A minibinder against a HigA family antidote protein

The binder covered a mostly helical surface of its target, a HigA family addiction module antidote protein from Bacteroidales. A hydrophobic patch lay between a helix rich in glutamate and another carrying two arginines, with the target's N-terminal segment alongside. All structures and outcomes here were computed rather than measured, so even plausible effects on binding remain predictions.

Target sequence: MNELTAYIPTHPGAVIKEELEYRQISQKKFAELVSMPYSMLNEILNGKRPVSAEFALSVEAALGISADLLGRMQTRYNFTLARKDQKTLARLDAIRNICASLL

Starting binder, 93 residues: SDPLIDSFQKVAAELLAELIKLVKANKNKKVRLAILKKQIAKLQKAYAEHKEKAGGDQDKRNLLEEIAFVSKVKAEKAYRLIDEAIEAELANQ

The binder's third helix made most of the contacts, setting Phe69 on the hydrophobic patch with charged residues on either side. Each mutant was made from the current lead, initially the starting design, and compared with it. Replacements were carried forward only when a mutant took the lead.

The first mutant, p.Asp6Glu, lengthened a first-helix aspartate that grazed target Glu3. Due to this replacement, the predicted interaction was neither reinforced nor undermined, and the lead stood. Glu6 found no lasting partner, suggesting that the original contact mattered little.

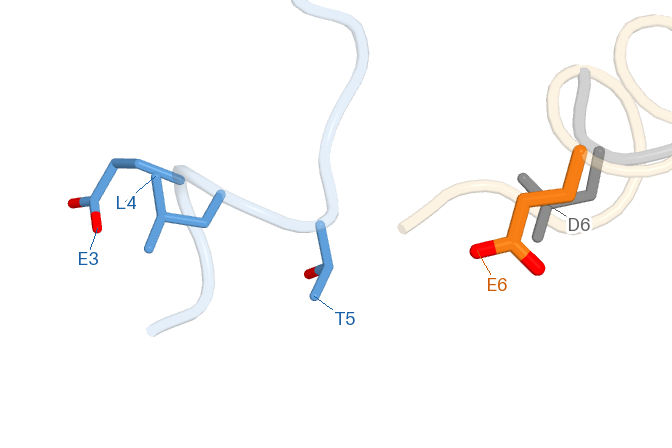
p.Asp6Glu near target Glu3, Leu4 and Thr5, with the old side chain gray, the new one orange and target residues blue. Here and below, any dashes link polar atoms that lie close in one sampled model; the text follows the consensus of the predictions, so the two can differ.

On the third helix, p.Glu65Tyr replaced a glutamate that lay against target Leu69 and formed a salt bridge with target Arg72. Once tyrosine was in place, the binder was predicted to bind far more loosely. No reliable pose emerged, perhaps because a bulky neutral ring could not supply the charge that paired with arginine.

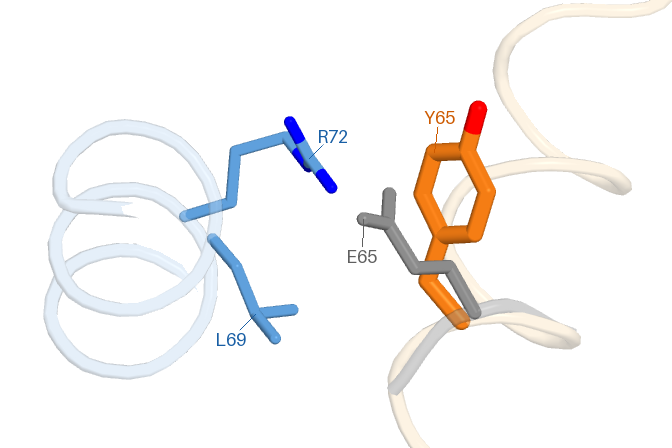
p.Glu65Tyr overlaid on the earlier pose, with target Leu69 and Arg72.

Next came p.Glu65Pro + p.Phe69Tyr + p.Arg80Leu. Besides Glu65, this altered the phenylalanine touching target Val15, Ile65, Leu69 and Met73, and the arginine bridging target Glu18 and Glu21. Under this variant, the modelled interaction was strongly disfavoured, with no dependable pose. Lost salt bridges, a proline within a helix and a hydroxyl on a hydrophobic patch could each have contributed.

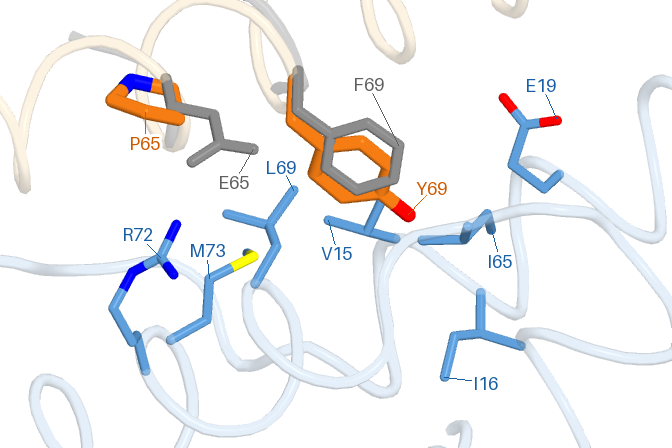
p.Phe69Tyr and p.Glu65Pro overlaid on the earlier pose, with target residues including Val15, Ile65, Leu69, Arg72 and Met73.

In p.Gln9Glu + p.Glu65Leu + p.Glu76Arg, Glu65 changed along with Gln9, which brushed target Glu3 and Leu4, and Glu76, which rested on target Tyr22 near the like charge of Glu19. For this combination, binding was expected to fall. Arg76 paired with Glu19 and kept Tyr22, but Leu65 held only Leu69, and Glu9 had no steady contact. The pose shifted, and binder Lys77 lost its bridge to target Glu18. The lost charge pairs may have outweighed the new one.

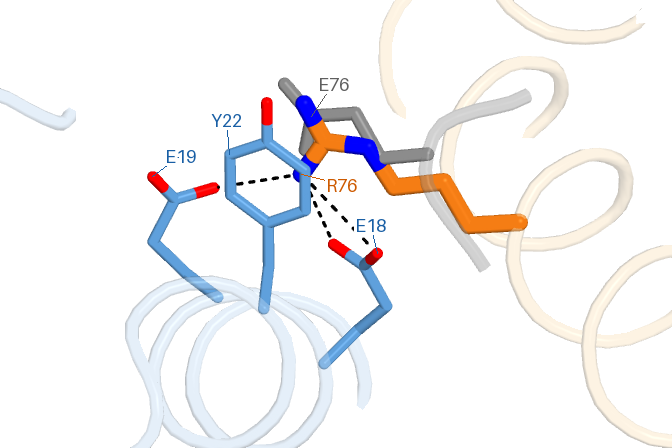
p.Glu76Arg with target Glu18, Glu19 and Tyr22.

The replacement p.Val23Leu enlarged a first-helix residue with no regular target contact. It was expected to improve binding, and the mutant became the current lead. Leu23 made no steady contact either, so its contacts did not explain the gain.

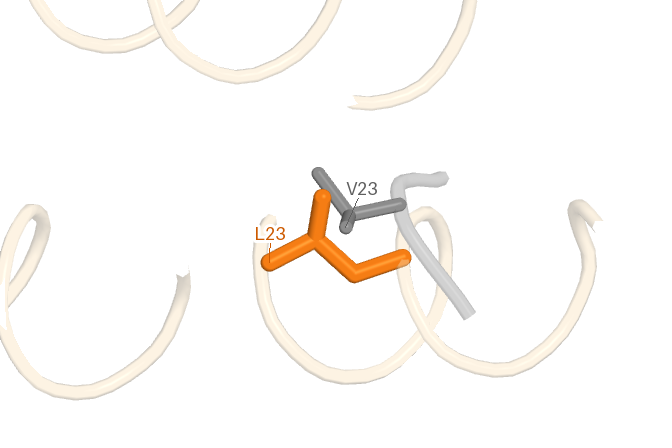
p.Val23Leu, with no target residue near enough to draw.

With p.Glu76Ser, the glutamate beside target Glu19 and Tyr22 was changed alone. The change hurt predicted binding badly and left the pose uncertain. Removing a repulsive charge was apparently not enough, and serine may have been too short to lie against Tyr22.

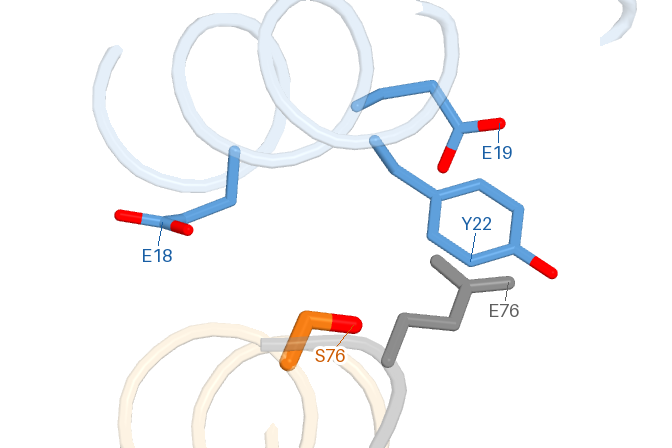
p.Glu76Ser with target Glu18, Glu19 and Tyr22.

The same glutamate, still resting on target Tyr22, was exchanged in p.Glu76Pro. Due to the proline, the computed interaction was severely undermined, and the binder could not be placed reliably. Proline lacks both reach and a backbone amide hydrogen, so it probably disturbed the helix as well as the contact.

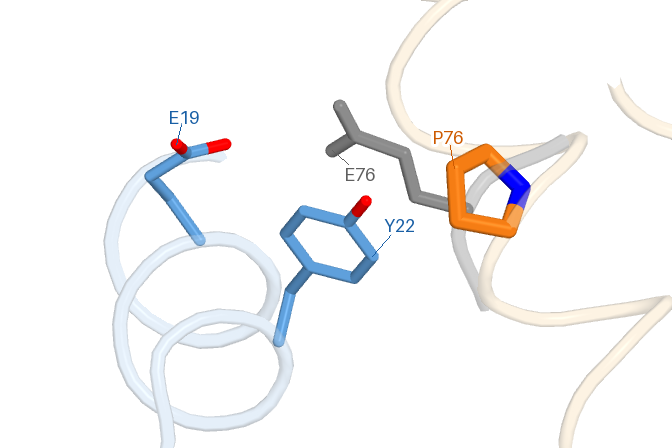
p.Glu76Pro with target Glu19 and Tyr22.

Earlier in that helix, p.Leu63Phe replaced a leucine that in the current lead touched target Leu4, Tyr7 and Arg76. Once it carried phenylalanine, the binder was predicted to bind more loosely. The ring kept only Arg76, and binder Ile67 lost target Tyr7, suggesting a poorer fit against the N-terminal segment.

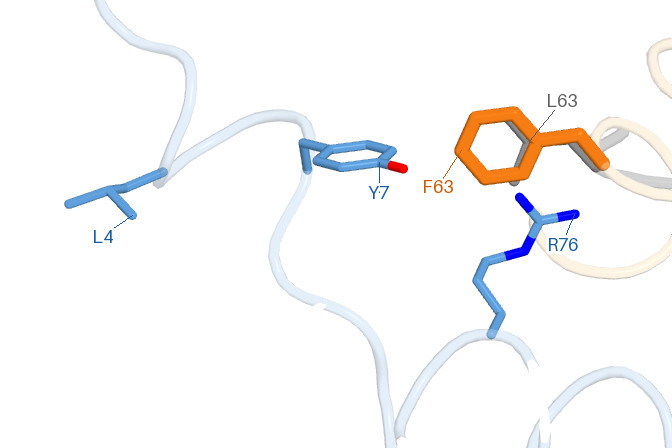
p.Leu63Phe with target Leu4, Tyr7 and Arg76.

On the first helix, p.Gln9Met changed a glutamine that by now lay against target Tyr7. Under this variant, the modelled interaction was favoured, and it became the current lead. Met9 kept the Tyr7 contact, although binder Phe69 lost target Met73. A flexible nonpolar side chain probably suited the aromatic ring better than an amide did.

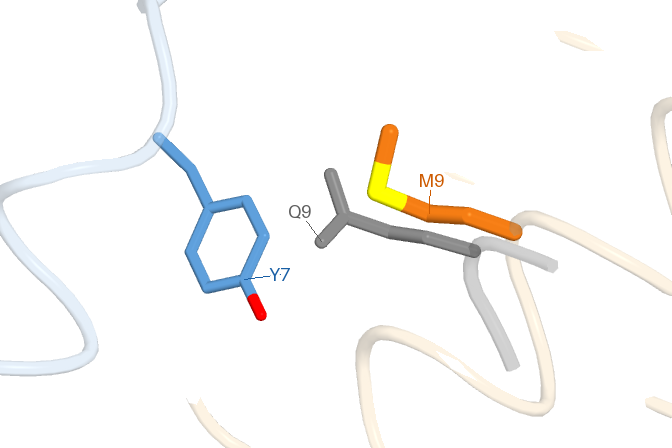
p.Gln9Met with target Tyr7.

The mutant p.Lys77Asp reversed the charge of a third-helix lysine that leaned on target Glu18 and formed a salt bridge with it. For this replacement, binding was expected to fall sharply. No trustworthy pose was found, plausibly because a short acidic residue now faced an acidic helix.

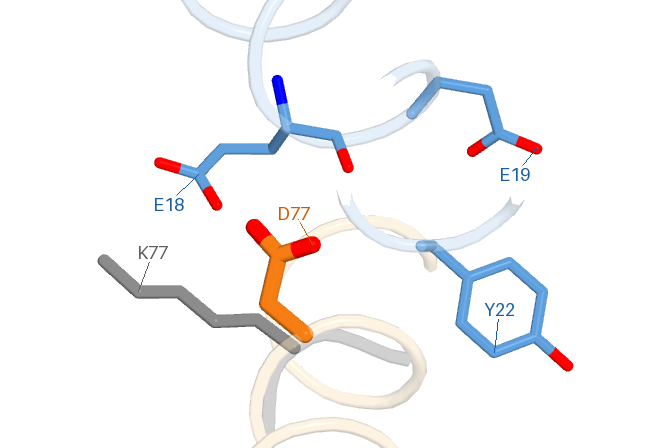
p.Lys77Asp overlaid on the earlier pose, with target Glu18, Glu19 and Tyr22.

In p.Leu36Phe + p.Val73Lys + p.Lys77Asp, that reversal was joined by changes to the second-helix leucine on target Tyr22 and the third-helix valine on target Val15 and Glu18. The set was expected to weaken binding greatly, and it gave no settled pose. Asp77 alone had done likewise, so the other two replacements could not be judged.

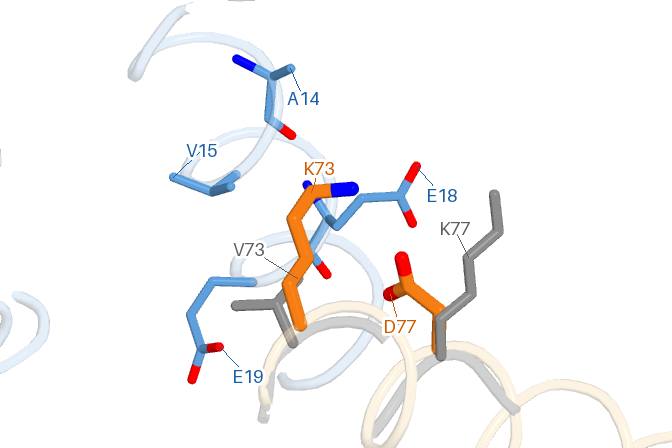
p.Val73Lys and p.Lys77Asp overlaid on the earlier pose, with target Ala14, Val15, Glu18 and Glu19.

A turn beyond Lys77, p.Arg80His replaced the arginine paired with target Glu18 and Glu21. The change hurt predicted binding severely, leaving no convincing placement. Histidine, shorter and mostly uncharged at neutral pH, presumably could not sustain those salt bridges.

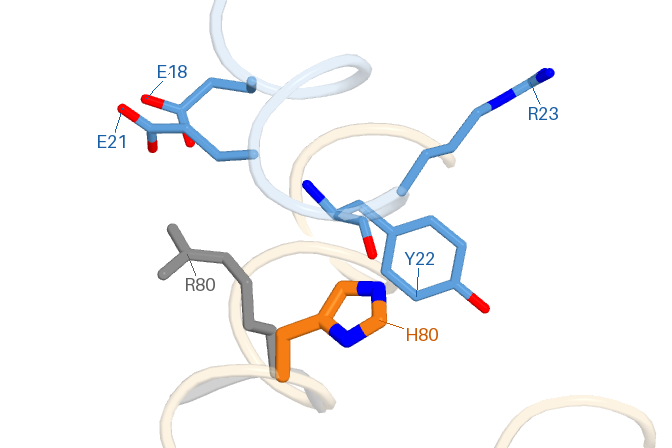
p.Arg80His overlaid on the earlier pose, with target Glu18, Glu21, Tyr22 and Arg23.

Then p.Glu76Lys revisited the glutamate next to target Glu19 and Tyr22. Due to this replacement, the predicted interaction was reinforced, and the mutant took the lead. Lys76 formed a salt bridge with Glu19 while staying on Tyr22. Elsewhere, binder Leu63 gained target Arg76 and binder Leu36 lost Tyr22. Lysine likely turned repulsion into attraction while keeping the long, flexible chain that serine and proline lacked.

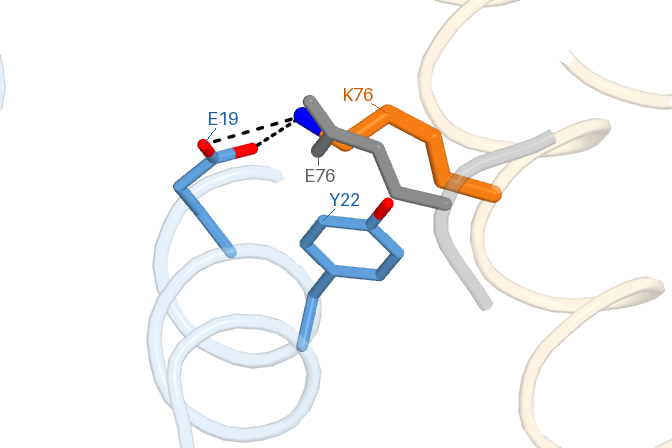
p.Glu76Lys with target Glu19 and Tyr22.

The replacement p.Leu63Glu put a charge where leucine touched target Tyr7 and Arg76. Once it was made, the binder was modelled as binding far more loosely. Glu63 found no stable partner, not even the arginine. The pose shifted, binder Met9 left Tyr7, and binder Glu66 picked up target Leu69. This site seemed to need nonpolar packing more than a complementary charge.

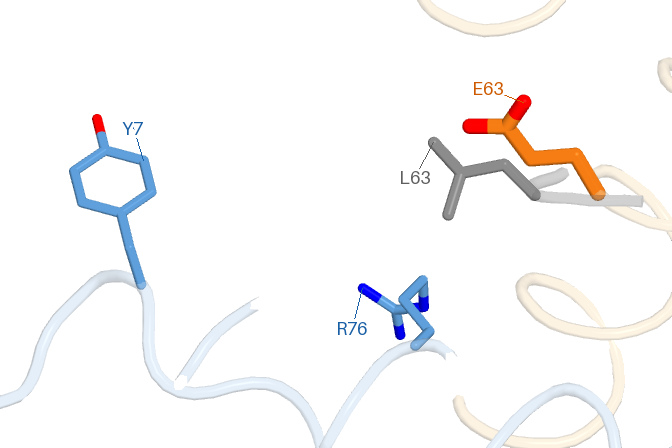
p.Leu63Glu with target Tyr7 and Arg76.

In p.Lys76Trp, an indole replaced the lysine that bridged to target Glu19 and lay on Tyr22. Under this variant, the computed interaction was heavily disfavoured, without a reliable pose. Tryptophan could not form the salt bridge and was possibly too bulky for the site.

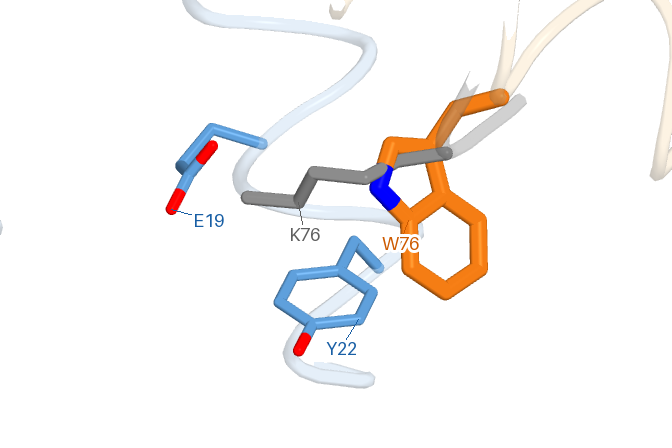
p.Lys76Trp with target Glu19 and Tyr22.

The replacement p.Leu63Phe then recurred in the newer lead, where leucine contacted target Tyr7 and Arg76. For this mutant, binding was again expected to fall. Phe63 kept both partners, so the contacts offered no explanation, though the rigid ring may have fitted less well.

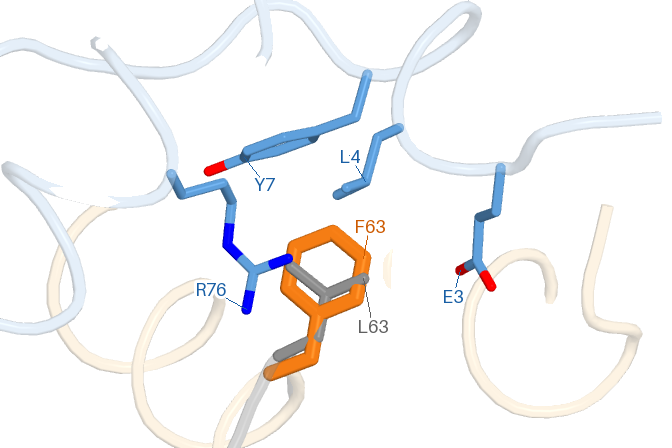
p.Leu63Phe with target Glu3, Leu4, Tyr7 and Arg76.

The mutant p.Leu33Lys + p.Val73Gly + p.Leu81Ile altered the valine on target Val15 and Glu18, plus leucines in the second and third helices that had no steady target contact. It was expected to improve binding, and all three replacements entered the lead. Lys33 grazed target Tyr22, Gly73 only brushed the valine's partners, and Ile81 made no lasting contact. Binder Leu36 regained Tyr22, Phe69 reached target Leu70, and Lys77 gained a backbone hydrogen bond to Glu18. Glycine may have let the helices settle closer, but no replacement was tested alone.

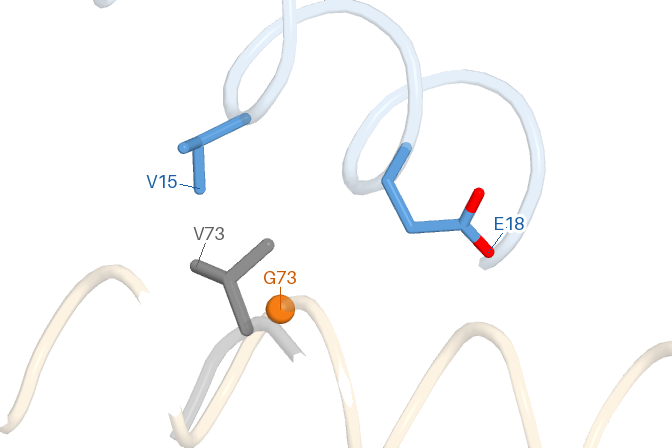
p.Val73Gly with target Val15 and Glu18.

Near the start of the third helix, p.Asp59Pro replaced an aspartate that lightly touched target Asn2 and Leu4. The change hurt predicted binding greatly and left the pose unresolved. Such slight contacts hardly explained this, and proline may instead have altered the local backbone.

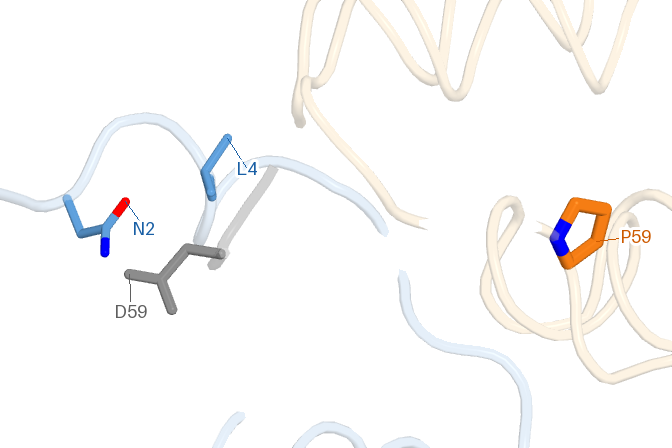
p.Asp59Pro overlaid on the earlier pose, with target Asn2 and Leu4.

The best design carried p.Gln9Met + p.Val23Leu + p.Leu33Lys + p.Val73Gly + p.Glu76Lys + p.Leu81Ile. It was predicted to bind far better than the start, with a confidently modelled interface.

Final sequence: SDPLIDSFMKVAAELLAELIKLLKANKNKKVRKAILKKQIAKLQKAYAEHKEKAGGDQDKRNLLEEIAFVSKGKAKKAYRIIDEAIEAELANQ

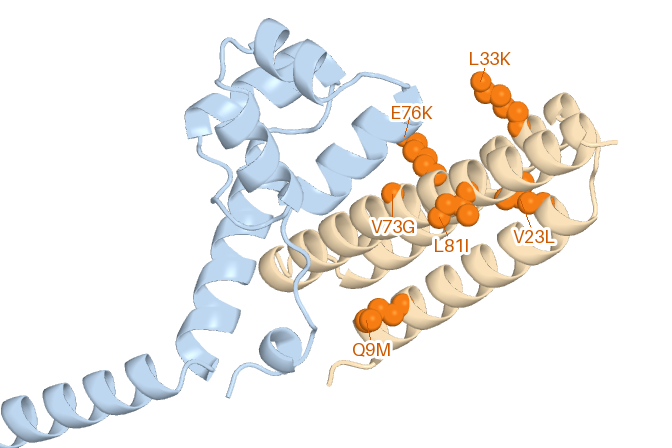
The final complex, with the target pale blue, the binder pale orange and side chains that differ from the start as orange spheres.

The predictions favoured a third helix with a hydrophobic centre and oppositely charged flanks. In the best design, binder Phe69 covered target Val15, Ile65, Leu69, Leu70 and Met73. On one side, binder Glu65 and Glu66 paired with target Arg72 and Arg76. On the other, long basic side chains at binder positions 76, 77 and 80 met target Glu19, Glu18 and Glu21, while binder Leu36, Lys76 and Tyr79 gathered around target Tyr22. Against target Tyr7, the preferred binder residues were nonpolar, methionine at 9 and leucine at 63. Binder Leu23 was favoured for no visible reason, and Gly73 was supported only together with Lys33 and Ile81.

Within the binder, the predictions argued against losing the acid at 65, placing an acid at 77 or histidine at 80, and putting phenylalanine or glutamate at 63. They also disfavoured short or bulky aromatic side chains at 76, and every mutant that brought proline into the third helix.